Engineer: The target is a tetratricopeptide repeat protein from Micrococcales.

Target sequence: MARHLVAVGRALDAEDFDLALEHAQEAGRRAGRVAGVRETLGVVHYRRGEWAKALAEFRTARRLSGLNHLLPLMADAERGLGRPERALELAASPEAKRLAPAEQIEMAIVVSGARGDLGQTAAAVQHLRDLARAGSPKAPWAARLRYAYAAALEADGQEVEAQEWYARAAELDEAGETDVREVLGLETEPEVVDLVDEEDDLQDTEGPRDAGDGEPGR

Starting binder: MNRLEKKIIARALMQVALEEGDAEDPVEAYEEVIEYLRESGDYSEEDIERFAELFLEVLEEEKQ

Co-folded model of the target and the binder:
């Protein structure tokens, strides 16, 4: 069992989403009553752009565990289905207010993206402004948050400030993400090193408005 | 993977150790997963330490 879950992580880092799905489905057949296995299968569907399937697995996992840490991914999947209003409803729920700090930041990024989907670019910027400006550069989410804020600024036509914040995000990405990847023991190299990228994962947070988000779309 | 996704997989490994393995509590589940990763031979001790930190973060969040 554990080998299939480890293999999912490796396959997702390698962007081999067919292999990731194969291992996640096998884990589901063997231990589909385990909430974390359902969560993992949901993540694979999410990374493949299969939003409805991801939501179905996430809902099952929440019923099994009673835990709410999936709410940001569920809200982002609703954006993927063209339902930004549903994403905003999830973010406003009482359960979302009790998320741990990291998940609260992820949800804020999703809310900003959902506002952008609705054409509300000034509101998208405003939603992230205080978080991005007050945030510690040492927080594990700092690069993702800076990137999301830069993207919101760019969509709102604030090009100069957007470029400043993209640069601030890129500065942190090289230091932050490597440590987290190594904690999971994955040997996969970062897929692409570029100036704005915290790997495709962060762009996926900003990209869900179309389809592909959270998934590399490759 | 981003940090949220990595924590999801780490949580799944612990839950499998509790439900399918020999672990009787979350600390034993953590130990079982770490031992599995060490015995695999695929991970450095530095990798194991970083995984352990993420796993402990997951355990702390579940107490709240």
């Amino acid at each position: 069992m554990a080998r299939h879950l480890v293999a999912v992580g490796r396959a997702l880092d390698a962007e081999d989403f067919d292999l990731a799905l194969e291992h996640a489905q096998e884990a589901g057949r063997r231990a589909g009553r385990v909430a974390g296995v359902r969560e993992t299968l949901g993540v694979v569907h999410y990374r493949r752009g299969e939003w409805a399937k991801a939501l179905a697995e996430f809902r099952t996992a929440r019923r099994l565990s009673g835990l709410n840490h999936l709410l940001p991914l569920m809200a982002d999947a609703e954006r993927g289905l063209g339902r930004p209003e549903r994403a905003l409803e999830l973010a406003a729920s009482p359960e979302a207010k009790r998320l741990a700090p990291a998940e609260q930041i992820e949800m804020a990024i999703v809310v900003s993206g959902a506002r952008g989907d609705l054409g509300q670019t000034a509101a998208a910027v405003q939603h992230l402004r205080d978080l991005a400006r007050a945030g510690s550069p040492k927080a594990p989410w700092a690069a993702r948050l800076r990137y999301a804020y830069a993207a919101a600024l760019e969509a709102d036509g604030q090009e100069v400030e957007a470029q400043e914040w993209y640069a601030r995000a890129a500065e942190l990405d090289e230091a932050g993400e490597t440590d987290v990847r190594e904690v999971l023991g994955l040997e996969t190299e970062p897929e692409v090193v570029d100036l704005v990228d915290e790997e495709d994962d962060l762009q996926d947070t900003e990209g869900p408005r179309d389809a592909g988000d959270g998934e590399p779309g490759r | 993977m981003n940090r949220l996704e990595k924590k999801i997989i780490a949580r799944a490994l612990m839950q499998v150790a509790l439900e399918e393995g020999d672990a009787e509590d979350p600390v034993e589940a953590y130990e079982e997963v770490i031992e599995y990763l060490r015995e695999s031979g695929d991970y450095s001790e530095e990798d194991i330490e970083r995984f352990a930190e993420l796993f402990l973060e997951v355990l702390e969040e579940e107490k709240q």

Analyst: Every structure and binding outcome here is a computed prediction, not a measurement.

Engineer: The first step is p.Lys6Leu, in the binder's first helix, where the lysine only grazes the target's Glu177. What happens?

Analyst: Computed binding is about level. The leucine rests against the target's Leu184, and binder Glu5 now packs against target Arg47, but neither brings a clear gain. The starting binder remains the parent sequence.

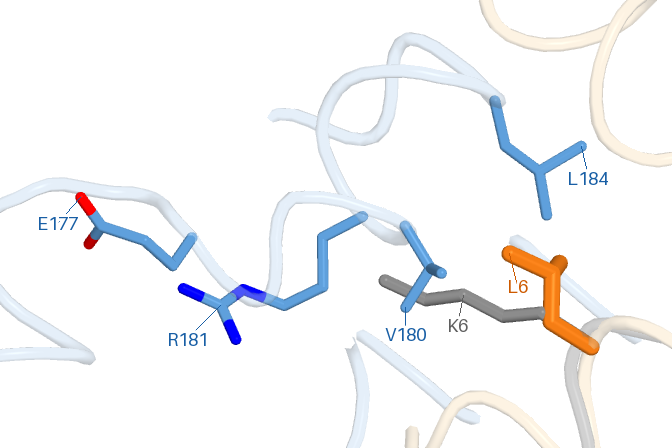
The p.Lys6Leu edit near target Glu177 and Leu184, with the old side chain gray, the new one orange and target residues blue. Throughout, dashed lines are the polar contacts of just the one model drawn; the description keeps to bonds found in a majority of the models.

Engineer: What about p.Glu61Arg, in the third helix? That glutamate sits near a like charge, the target's Glu103.

Analyst: It is inferior by the score and is dropped. The arginine forms a salt bridge with Glu103, but the binder's pose shifts. The rearrangement may cost more than the new charge pair provides.

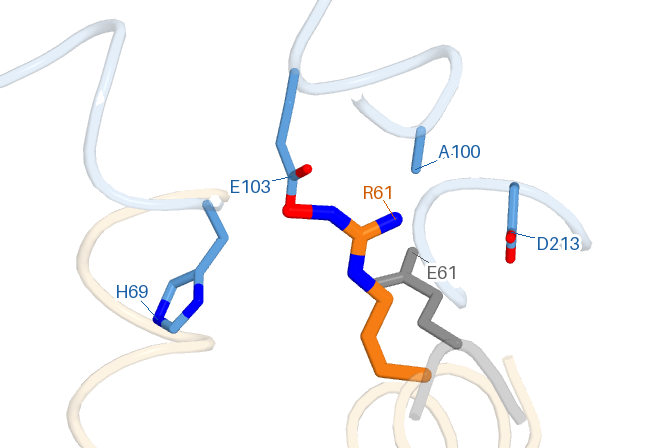
The p.Glu61Arg edit, with target His69, Ala100 and Glu103.

Engineer: Next is p.Asp47Gln, at a third-helix position with no lasting target contact.

Analyst: The score hardly moves, so the parent sequence stays. Although the pose shifts, the glutamine finds no steady partner either, which suggests this side chain contributes little.

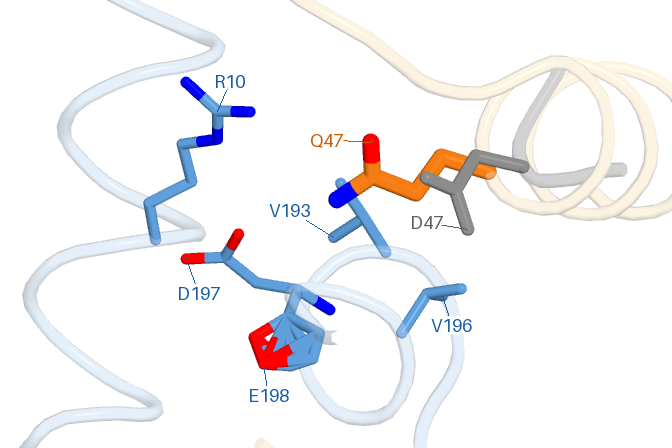
The p.Asp47Gln edit, with the old binder overlaid on the new pose and target Arg10, Asp197 and Glu198.

Engineer: And p.Glu20Arg? This first-helix glutamate just brushes the target's Ala31.

Analyst: Predicted binding is essentially unchanged, and the edit is left behind. The arginine holds no contact, so the charge reversal probably has little to act on.

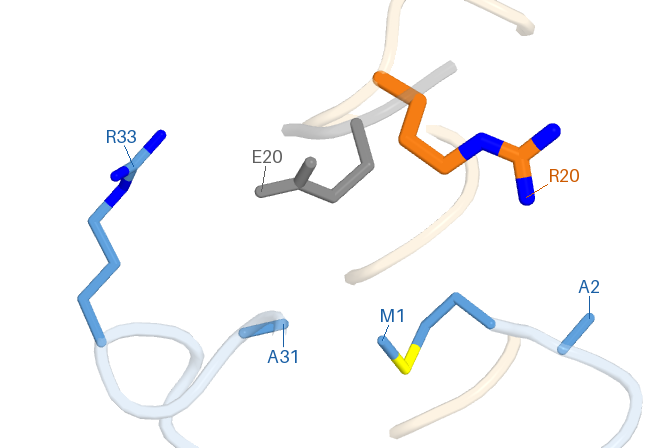
The p.Glu20Arg edit, with target Ala31 and Arg33.

Engineer: In the same helix, binder Gln15 lies against the target's Val34 and hydrogen-bonds to the backbone of its Gly36. How does p.Gln15Val fare?

Analyst: It ties with the parent sequence and is not kept. Valine loses the hydrogen bond and scarcely reaches Val34. Elsewhere, binder Ile8 gains target Leu73 and binder Leu37 gains target Val6, while binder Ala12 and Tyr36 lose contacts. These changes may cancel out.

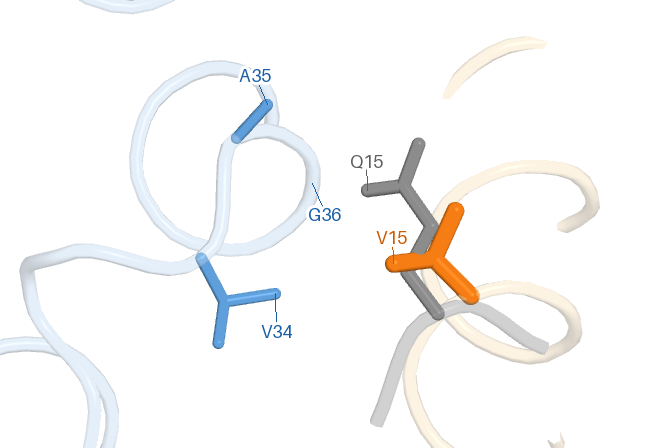
The p.Gln15Val edit, with target Val34, Ala35 and Gly36.

Engineer: Then comes p.Asp42Leu, in the loop after the binder's second helix. The aspartate packs against the target's Arg10.

Analyst: Computed binding goes up, and this becomes the parent sequence. Leu42 still lies against Arg10 and adds a hydrogen bond to it through its own backbone. Binder Met1 also packs against target Asp13, and binder Leu37 against target Val6. Arginine has a long hydrocarbon stem, which leucine may cover better than aspartate does.

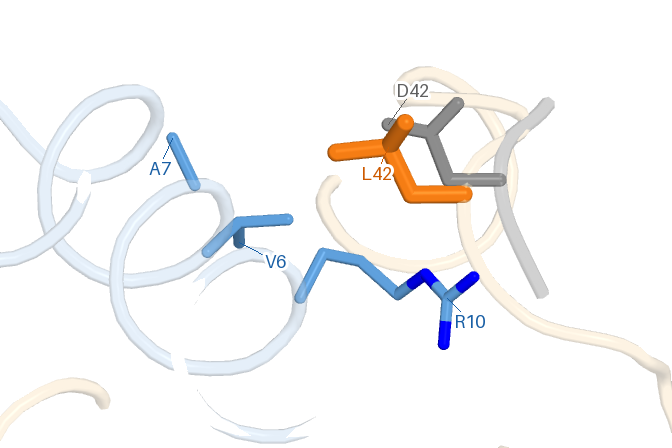
The p.Asp42Leu edit, with the old binder overlaid on the new pose and target Val6, Ala7 and Arg10.

Engineer: On that background, what does p.Glu46Lys do? The glutamate, in the third helix, has no stable partner on the target.

Analyst: There is no real difference by the score, so it is not adopted. The lysine also stays out of contact, which probably explains why either charge serves.

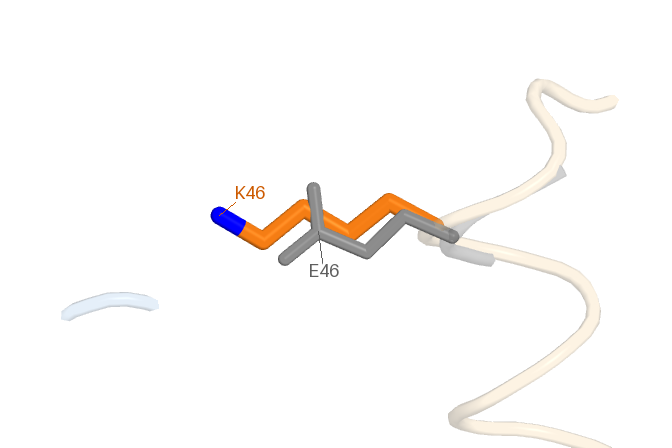
The p.Glu46Lys edit, with no target residue near enough to draw.

Engineer: Further along that helix is p.Glu60Leu, also at a residue without a steady target contact.

Analyst: Computed binding holds about level, and the parent sequence stands. Leucine finds nothing on the target to bury itself against. Binder Leu37 loses its packing on target Val6, and binder Tyr43 its hydrogen bond to that residue's backbone, without an evident penalty.

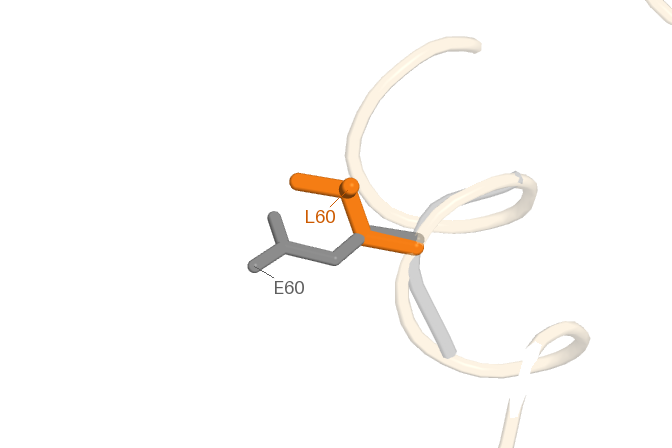
The p.Glu60Leu edit, with no target residue within drawing range.

Engineer: How about p.Glu62Ser, near the binder's C-terminus, where the glutamate skims the target's Leu67?

Analyst: That is another draw by the score, and it is set aside. Serine makes no lasting contact, while binder Gln15 and Leu37 slip off target Val34 and Val6, respectively. The original touch was probably too light to matter.

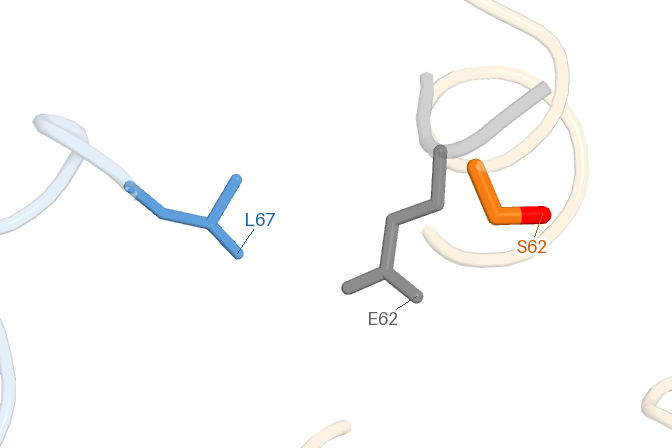
The p.Glu62Ser edit, with target Leu67.

Engineer: Binder Leu37, in the second helix, sits against the target's Val6. What comes of p.Leu37Trp?

Analyst: Computed binding goes down, so leucine stays. Tryptophan still meets Val6 but gains no other partner, and binder Glu61 is no longer close to target Glu103. The contacts do not explain the loss, though the large ring may fit poorly.

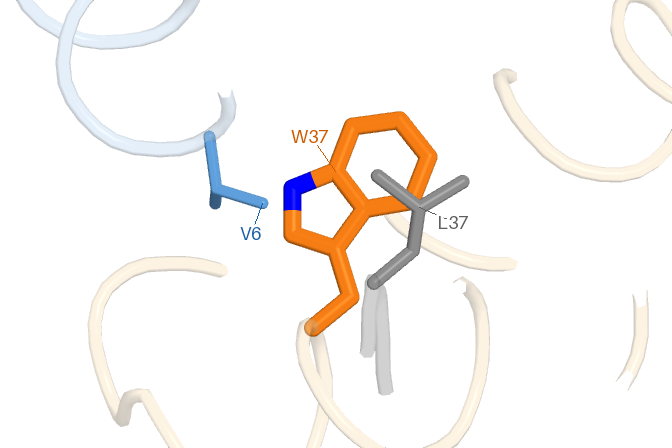
The p.Leu37Trp edit, with target Val6.

Engineer: Back in the first helix, binder Arg11 leans on the target's His69. What about p.Arg11Leu?

Analyst: The variant is inferior by the score and is discarded. Leucine makes only glancing contact with the target's Glu39, Leu67 and His69. The site seems to need arginine's reach, and perhaps its polar tip.

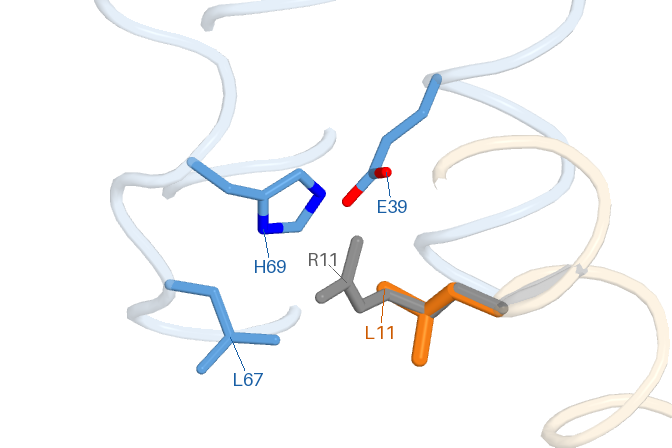
The p.Arg11Leu edit, with target Glu39, Leu67 and His69.

Engineer: One helical turn away is p.Ile8Gln. The isoleucine nestles against the target's Glu39, Val43 and Leu70.

Analyst: Predicted binding goes down, and isoleucine is retained. Glutamine only brushes target Glu39, Thr40 and Val43, and binder Tyr43 loses its hydrogen bond to the backbone of target Val6. A flexible, polar side chain is probably a poor substitute for a branched hydrocarbon on this largely nonpolar patch.

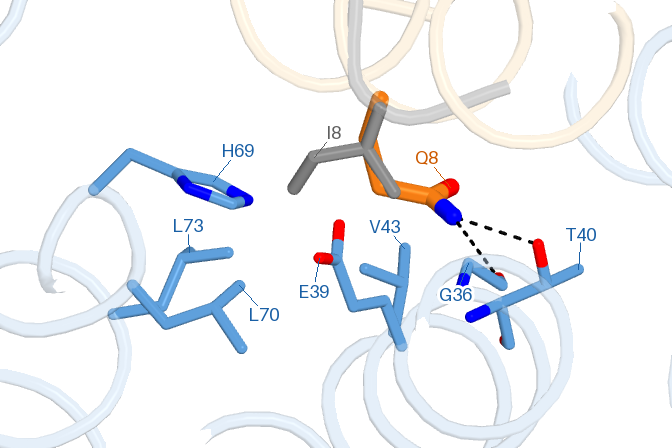
The p.Ile8Gln edit, with target Glu39, Thr40, Val43 and Leu70.

Engineer: And p.Glu5Gln, in the same helix? The glutamate packs against the target's Val43 and Arg47 and forms a salt bridge with the latter.

Analyst: This is superior by the score and joins p.Asp42Leu in the parent sequence. Glutamine keeps both packing contacts and replaces the salt bridge with a hydrogen bond to Arg47, while binder Ala12 loses touch with target Leu5. A neutral amide may be easier to shield from water beside Val43 while still satisfying the arginine.

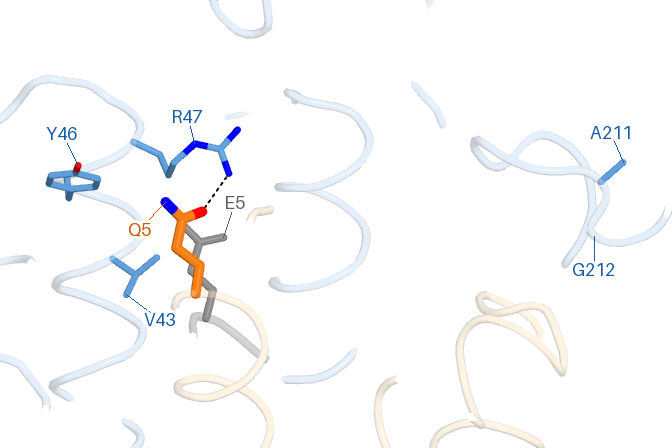
The p.Glu5Gln edit, with target Val43, Tyr46 and Arg47.

Engineer: In the second helix, binder Tyr36 rests on the target's Ala2. How does p.Tyr36Leu compare?

Analyst: Computed binding goes up, and the edit is carried forward. Leucine touches both Ala2 and Val6 of the target, although binder Leu13 gives up its own contact with Val6. The smaller aliphatic side chain probably fits these small nonpolar residues better than an aromatic ring.

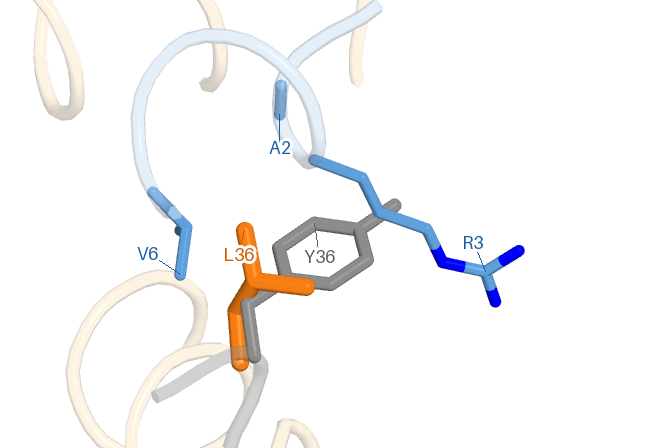
The p.Tyr36Leu edit, with target Ala2, Arg3 and Val6.

Engineer: Now p.Glu46Lys returns on this parent sequence, where the glutamate still has no steady target contact.

Analyst: The score stays about the same, so the edit is not kept. Lysine again finds no lasting partner, suggesting that this charge matters little on either background.

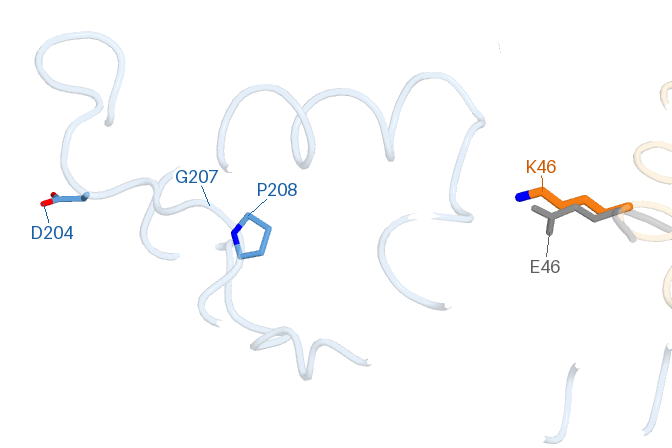
The p.Glu46Lys edit, with target Asp204, Gly207 and Pro208.

Engineer: Which design is best overall?

Analyst: The one carrying p.Glu5Gln/p.Tyr36Leu/p.Asp42Leu. It is far superior to the start by the score, and its interface is predicted with confidence.

Final binder: MNRLQKKIIARALMQVALEEGDAEDPVEAYEEVIELLRESGLYSEEDIERFAELFLEVLEEEKQ

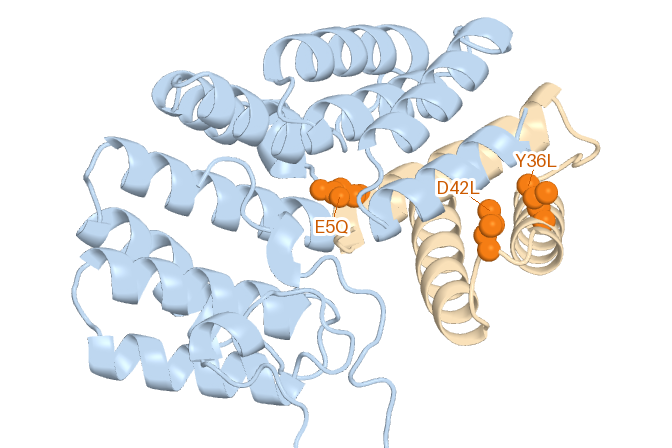
The whole final complex, with the target pale blue, the binder pale orange and side chains that differ from the start as orange spheres.

Engineer: So what does this target want from a binder?

Analyst: The predictions favor a first helix with nonpolar Ile8 against the target's Glu39, Val43, Leu70 and Leu73, long Arg11 reaching the target's His69, and neutral Gln5 hydrogen-bonding to the target's Arg47. Binder Leu4 on target Leu73 and binder Lys7 paired with target Glu103 also contribute contacts, though neither is tested by an edit.

Along the target's N-terminal helix, the predictions favor leucines at binder positions 36, 37 and 42, covering target Ala2, Val6 and Arg10, with the untested binder Tyr43 alongside. They disfavor the aromatic rings tried at binder positions 36 and 37, glutamine at 8, leucine at 11 and arginine at 61, despite its salt bridge. Edits at positions with little or no target contact bring no clear predicted gain.